# Editing a nanobody against an archaeal HEPN domain-containing protein

A tryptophan sits in a loop of the target, an archaeal HEPN domain-containing protein, beside helices that mix charged and aliphatic side chains. This is the site against which the following nanobody variants are ranked. All structures and outcomes here come from computation, and none has been checked by experiment.

Target sequence: MGSAQLAVENYAKAVIAYFRVPSWSHDPSGELLSLLGSIPADAQREAAELADIAKTLAPEHGRATYGEPERGLLPWEVYTRSDAERALELARAASRLTALILSKLGIDP

Starting nanobody: QLQLVESGGGLVQAGGSMRLSCAASRNIGLYTMGWHRQAPGKQRELVAKIVAGVGLYADSVKGRFTISRDNTKNTVYLQMNSLKVEDTAVYYCAATNYKSDRAYWGQGTQVTVSS

This is the structural model for those sequences.
């Protein structure tokens, strides 16, 4: 599926772990977003971006619409999973964002 | 509340280029921005979105369309090159905030590609 997805999952969970034990979800984006108010203001945009990357790369099992037709496989989810260059680009961005956020929380990377 | 206004649509010959703009009424830094389109009689489909500076595209437009954003102007762009008749549609700017699950849509701008 992708080492990029796992790396990004772990990056987001590293930020969450400063505040609490991360859940077992492969999509930590919601949990990270719930913590935005606790993240320093000068890193909140970066944390939102990290969450966005995590959601983008996450498996769609938790994003199926309730009672909707089988539309859980959107074109970009498929596109991103099959496009290794884009997934790597996203993972590199996530690494940089995580380092910045942790630095603002007082943790040297 | 967030308001989105698309502009830049119109009539263009096949093979031509066009740039759409989406101006937002407030800071878009906490929103996922994207473009969708709806051709007559078709369902609205996702065309492009931008995630942390990385553009992601539907297969039908990959290599021809480029999404970008300018946070200082609260504006998102869609550069459309090598346009085809099948690109004819109303193009909508969309913004979503993960926390609220609420999507905001512009009014749409018509793009018509003539052969």
């Amino acid at each position: 599926m992708g080492s990029a997805q796992l790396a990004v999952e772990n990056y987001a969970k590293a930020v969450i772990a400063y505040f609490r034990v991360p859940s077992w979800s492969h999509d930590p984006s919601g949990e990270l977003l719930s913590l935005l108010g606790s993240i320093p203001a000068d890193a909140q945009r970066e944390a939102a971006e990290l969450a966005d990357i995590a959601k983008t790369l996450a498996p769609e099992h938790g994003r199926a619409t309730y009672g909707e037709p089988e539309r859980g496989l959107l074109p970009w989810e498929v596109y991103t999973r099959s496009d290794a260059e884009r997934a790597l680009e996203l993972a590199r961005a996530a690494s940089r964002l995580t380092a910045l956020i942790l630095s603002k929380l007082g943790i040297d990377p | 509340q967030l308001q989105l206004v698309e502009s830049g649509g119109g009539l263009v010959q096949a093979g031509g280029s066009m740039r759409l703009s989406c101006a937002a009424s407030r800071n878009i830094g906490l929103y996922t921005m994207g473009w969708h389109r709806q051709a007559p009689g078709k369902q609205r489909e996702l065309v492009a979105k931008i995630v942390a500076g990385v553009g992601l595209y539907a297969d039908s437009v990959k290599g021809r369309f480029t999404i970008s954003r300018d946070n200082t102007k609260n504006t998102v762009y869609l550069q459309m090159n090598s346009l085809k008749v099948e690109d004819t549609a109303v193009y909508y700017c969309a913004a979503t905030n993960y926390k609220s699950d609420r999507a905001y849509w512009g009014q749409g701008t018509q793009v018509t590609v003539s052969s």

Numbering is sequential along each chain, and residues belong to the nanobody unless marked as the target's. Each candidate is made from the template, the best design so far, and compared with it.

## Candidate 1: V51I

What does one extra carbon do at this CDR2 position?

Prediction: Computed binding is about unchanged, and the template stays. V51 lies against target D52, I53 and L90. With isoleucine the nanobody shifts, so that position 51 meets target D52 and T56, while A52 leaves target I53. Contacts are rearranged for no evident gain.

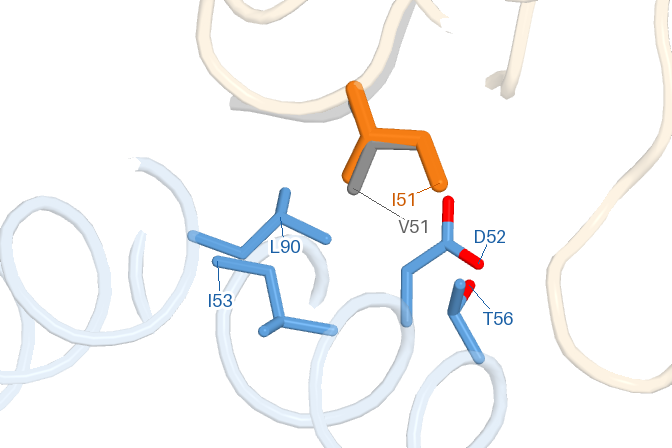
V51I beside target D52, I53, T56 and L90, with the old side chain gray, the new one orange and target residues blue. Only one of the repeated predictions is pictured each time, with dashes for its possible hydrogen bonds; the text counts only contacts that most of the models share.

## Candidate 2: V54Y/Y57R

How does CDR2 respond to a ring at 54 and a positive charge at 57?

Prediction: This is a far poorer predicted binder, and it is dropped. In the template, V54 rests against target E89 and L90, while Y57 grazes target W76 and Y79. The candidate cannot be placed reliably on the target. Tyrosine may be too bulky at 54, but the effects of the two edits cannot be separated.

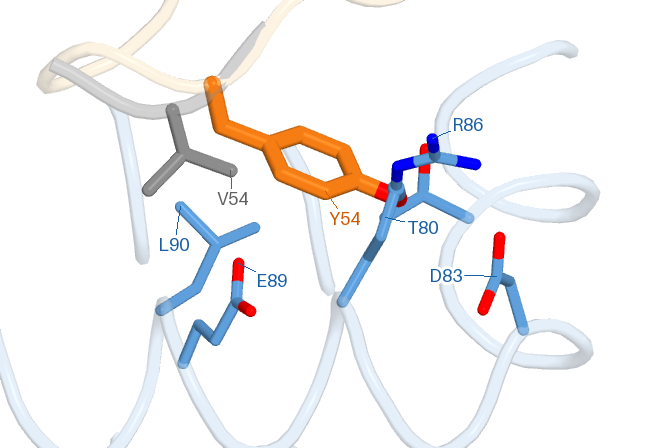
V54Y with target T80, D83, R86, E89 and L90.

## Candidate 3: K49L

What happens when a CDR2 lysine becomes hydrophobic?

Prediction: Computed binding goes down sharply, so lysine stays. K49 lies along target W76, whereas the leucine variant has no dependable binding orientation. Leucine could in principle cover an indole ring, which suggests that this position also needs reach or a positive, hydrogen-bonding tip.

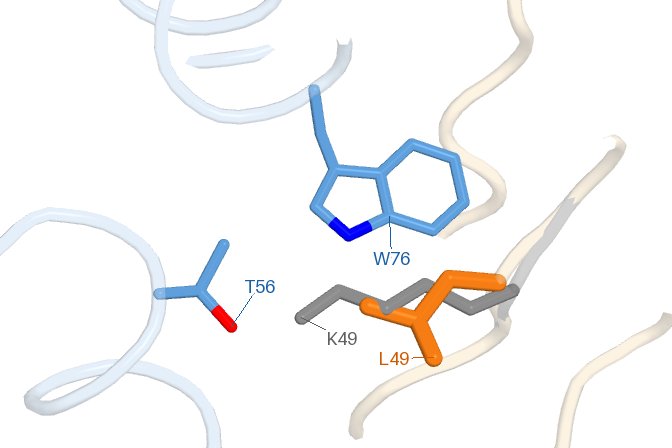
K49L laid onto the template's pose, with target T56 and W76.

## Candidate 4: T96L

What follows when a small polar residue in CDR3 becomes leucine?

Prediction: The edit is predicted to improve binding and enters the template. T96 has no lasting contact, but L96 reaches target W76. The nanobody shifts, bringing T32 and H36 against the same tryptophan and letting K49 hydrogen-bond to its backbone. Fuller burial of the large ring probably explains the gain.

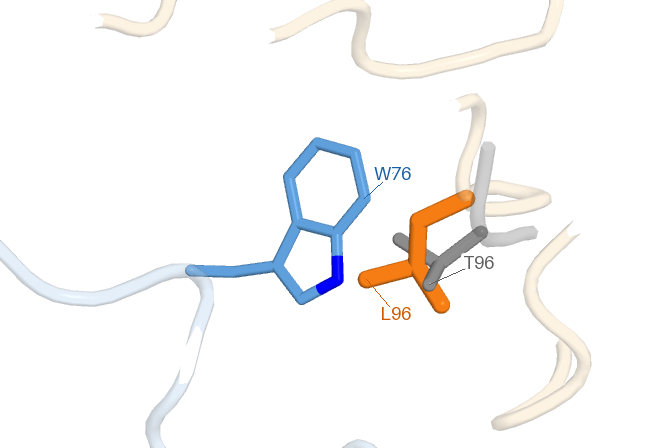
T96L with target W76.

## Candidate 5: T32K

Does a long, positive side chain at this CDR1 position make a difference?

Prediction: The edit is computed to be about neutral and is not adopted. T32 hydrogen-bonds to target D52 and touches target W76. Lysine keeps both partners, turning the hydrogen bond into a salt bridge. L30 gains target Q44 and R45, but A52 loses target I53 and Y98 loses target L33, so the changes may cancel.

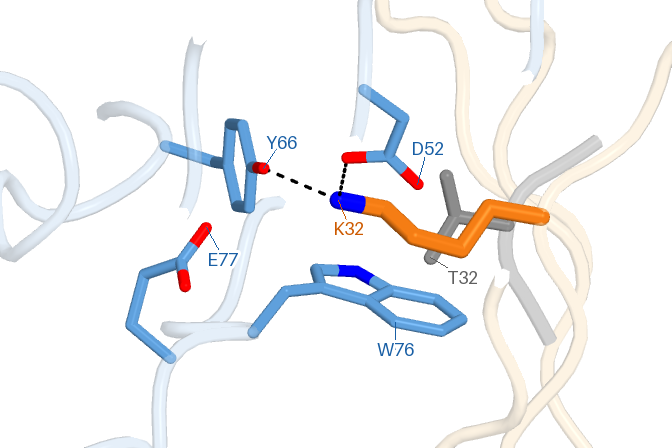
T32K with target D52, Y66, W76 and E77.

## Candidate 6: T32S

What if the same threonine loses its methyl group?

Prediction: Computed binding holds roughly level, and the template keeps T32. Serine preserves the hydrogen bond to target D52 but no longer touches target W76, and K49 loses its bond to that tryptophan's backbone. These lost contacts appear to carry little weight here.

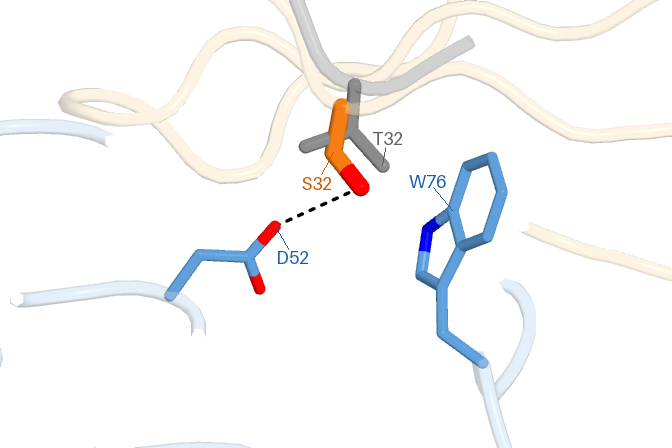
T32S with target D52 and W76.

## Candidate 7: L30I/L56V

How do beta-branched residues compare with leucines in CDR1 and CDR2?

Prediction: The pair is predicted to destabilize the complex, and both leucines remain. L30 skims target Q44, R45 and A48, whereas I30 finds no steady partner. L56 lies against target Y79 and R86, but the shorter valine meets target V78 instead. K49 gains a hydrogen bond to target T56 and K99 reaches target L36, apparently without compensating. Lost reach at 56 is a plausible cause, though neither edit is tried alone.

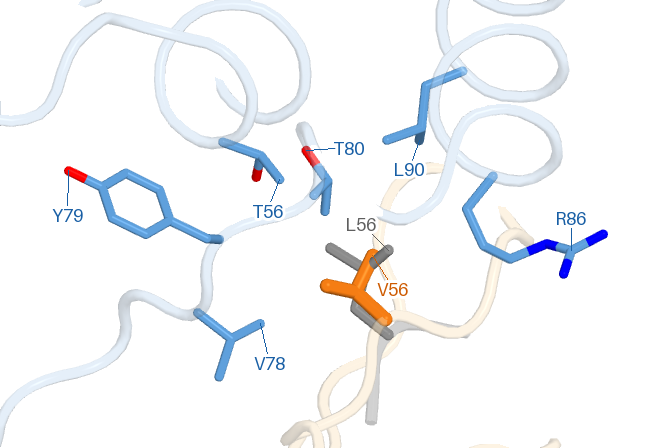
L56V with target T56, V78, Y79, T80, R86 and L90.

## Candidate 8: V54R

What comes of exchanging this CDR2 valine for arginine?

Prediction: The edit is computed to be highly unfavorable and is discarded. Valine's contact with target E89 and L90 gives way to an uncertain placement of the whole nanobody. Although arginine could pair with a glutamate, this patch of helix seems to prefer a compact nonpolar group.

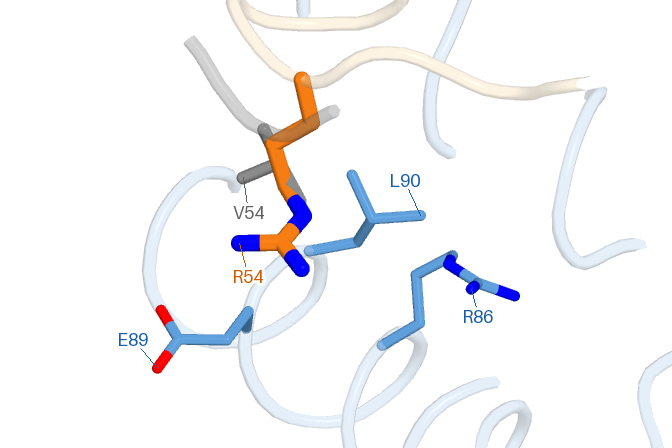
V54R with target R86, E89 and L90.

## Candidate 9: G34A

What does adding a methyl group to a CDR1 glycine do?

Prediction: Computed binding goes down, so glycine is retained. G34 only brushes target W76. Alanine sits against that residue and H36 gains target L74, but T32 loses the tryptophan. The methyl may disturb how the ring is seated, or the backbone may favor glycine. A new contact need not be a net gain.

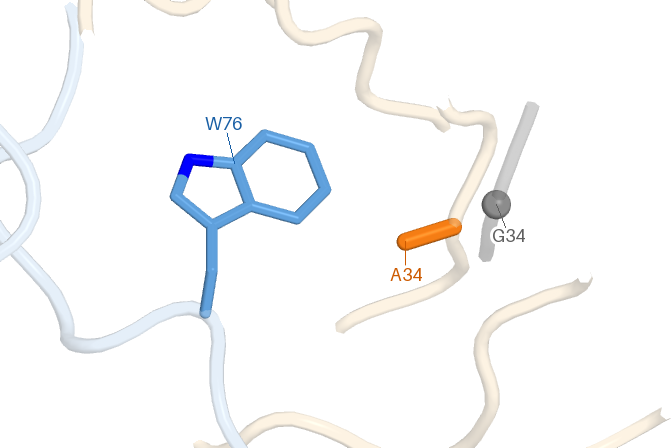
G34A with target W76.

## Candidate 10: A58L

How does a larger hydrophobic side chain fare at this CDR2 position?

Prediction: The candidate is a comparable predicted binder, leaving the template as it is. A58 has only glancing contact with target V78, while leucine leans on target Y79. The contacts do not explain why this reasonable nonpolar pairing brings no benefit.

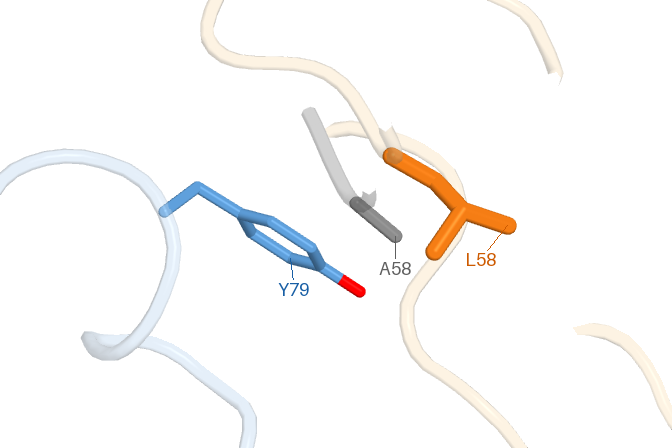
A58L with target Y79.

## Candidate 11: K49W

What if a large aromatic residue takes the place of this CDR2 lysine?

Prediction: The edit is predicted to impair binding severely and is left behind. K49 both lies along target W76 and hydrogen-bonds to its backbone, whereas tryptophan yields no credible docking arrangement. Taken with K49L, this suggests that hydrophobic bulk cannot stand in for a flexible chain with a charged end.

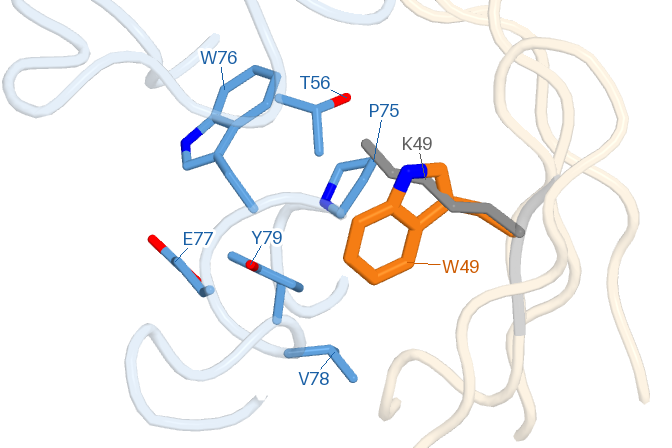
K49W with target T56, P75, W76, E77, V78 and Y79.

## Candidate 12: K49R/Y57F

What results from arginine at 49 together with removal of the hydroxyl at 57?

Prediction: This is a better predicted binder, and both edits join the template. Like lysine, R49 lies against target W76. In place of the backbone hydrogen bond, its broad guanidinium group forms a salt bridge with target D52 and a hydrogen bond to target T56. Position 57 grazes target V78 before and after, while K99 gains target L36 and Y98 loses target L33. The contacts point toward arginine, but no candidate isolates its contribution.

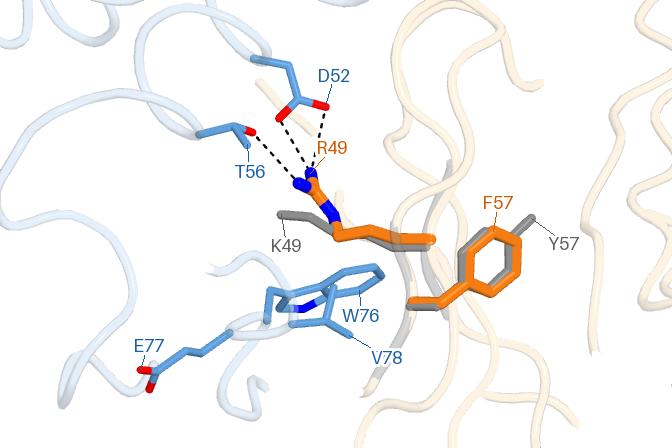
K49R/Y57F with target D52, T56, W76, E77 and V78.

## Candidate 13: T32K

How does lysine at CDR1 position 32 fare in the present template?

Prediction: This time the edit is predicted to stabilize the complex, and it is carried forward. K32 gives up threonine's hydrogen bond to target D52 and stays against target W76. The gains lie elsewhere: R49 adds a salt bridge with target E77, V51 meets target E49, and the backbone of A52 hydrogen-bonds to target E49. Since the same edit is neutral in candidate 5, its value seems to depend on K49R/Y57F, perhaps because R49 now engages the aspartate.

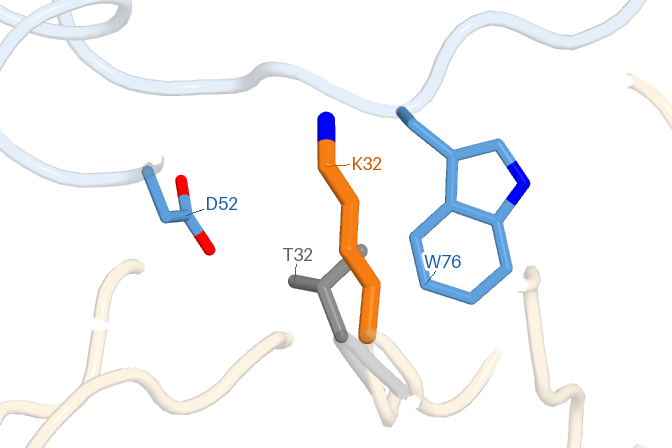
T32K with target D52 and W76.

## Candidate 14: K99V

What is the effect of replacing a CDR3 lysine with valine?

Prediction: Computed binding falls steeply, and the template keeps lysine. K99 donates a hydrogen bond to the backbone of target L33, while the valine variant has no well-defined position on the target. A short, beta-branched side chain may fail to reach that helix or may alter the shape of CDR3.

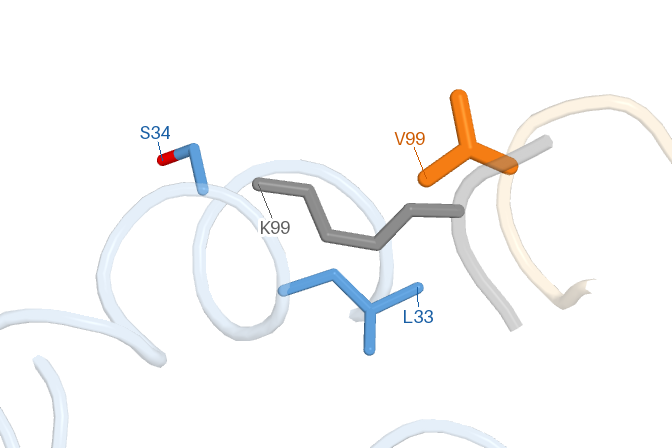
K99V laid onto the template's pose, with target L33 and S34.

## Candidate 15: V54A

What happens if CDR2 position 54 is made smaller?

Prediction: The edit is computed to be unfavorable, so valine stays. Alanine still touches target E89 but loses target L90. That missing hydrophobic contact probably accounts for the cost, and alongside V54R it suggests a need for a modest amount of nonpolar bulk.

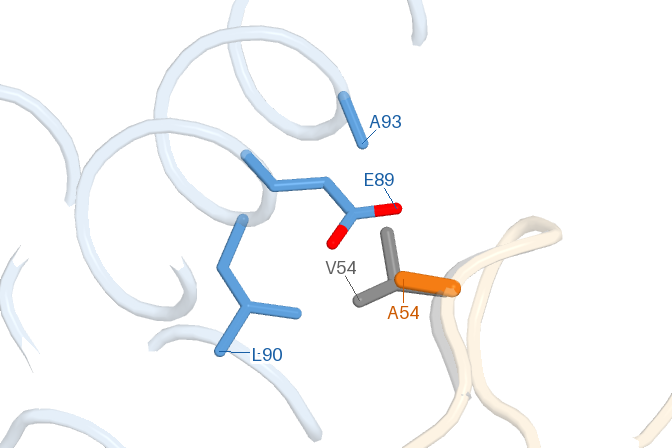
V54A with target E89, L90 and A93.

## Candidate 16: K99H

How does histidine compare with lysine at CDR3 position 99?

Prediction: Computed binding is much the same, and the template is unchanged. The hydrogen bond to the backbone of target L33 disappears, and the imidazole rests against target L36. That bond therefore seems replaceable, and its loss alone is unlikely to explain K99V.

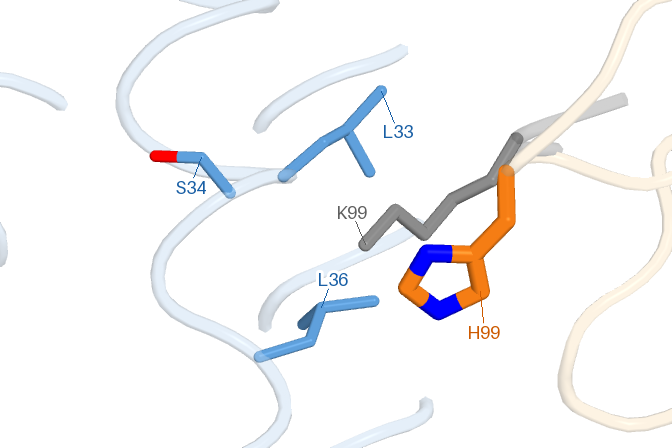
K99H with target L33, S34 and L36.

## Candidate 17: V54W/D101S

What do a tryptophan in CDR2 and the removal of a CDR3 charge do together?

Prediction: They are predicted to destabilize the complex greatly, and neither is kept. W54 retains target E89 and L90 and adds target R86, while serine forfeits the salt bridge from D101 to target R71. V51 and A52 leave target E49 for target L90 and I53, respectively, and K32 pairs with target E77. Displacement of CDR2, the lost salt bridge or both could be responsible.

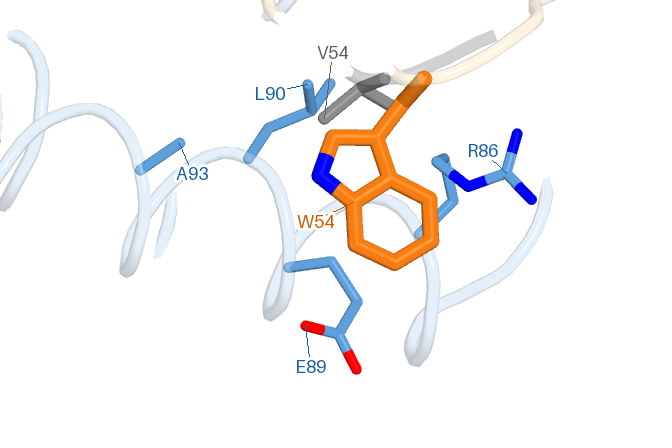
V54W with target R86, E89, L90 and A93.

## T32K/K49R/Y57F/T96L

Candidate 13 is the best design overall. It is a far better predicted binder than the starting nanobody, and its interface is modelled with confidence.

Its sequence: QLQLVESGGGLVQAGGSMRLSCAASRNIGLYKMGWHRQAPGKQRELVARIVAGVGLFADSVKGRFTISRDNTKNTVYLQMNSLKVEDTAVYYCAALNYKSDRAYWGQGTQVTVSS

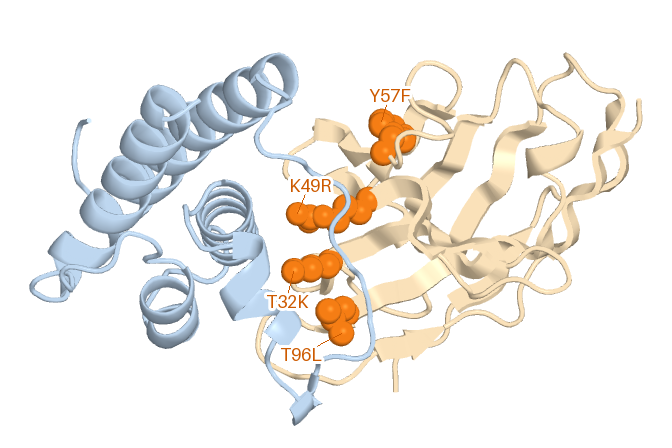
The whole final complex, with the target pale blue, the nanobody pale orange and the side chains of T32K/K49R/Y57F/T96L as orange spheres.

## What this target wants from a binder

The predictions favor enclosing target W76, here with K32, H36, L46, R49, A94 and L96. Leucine suits position 96 better than threonine, while 34 does better as glycine than alanine. Position 49 calls for a long, positive hydrogen-bond donor, and in the best design arginine links target D52 and T56 on a helix to target W76 and E77 in the loop. Lysine at 32 is favored only once K49R/Y57F is present.

Around that center, the models favor a compact hydrophobic residue at 54 against target L90, and lysine or histidine at 99. L56 against target Y79 and R86, and D101 opposite target R71, look worth keeping, though that evidence comes from paired edits. Y98 hydrogen-bonds to target D52 and K62 pairs with target D83, but neither is varied.

The predictions argue against leucine or tryptophan at 49, valine at 99, and arginine, alanine or probably a large ring at 54. Extra bulk at 51 or 58 brings no computed benefit.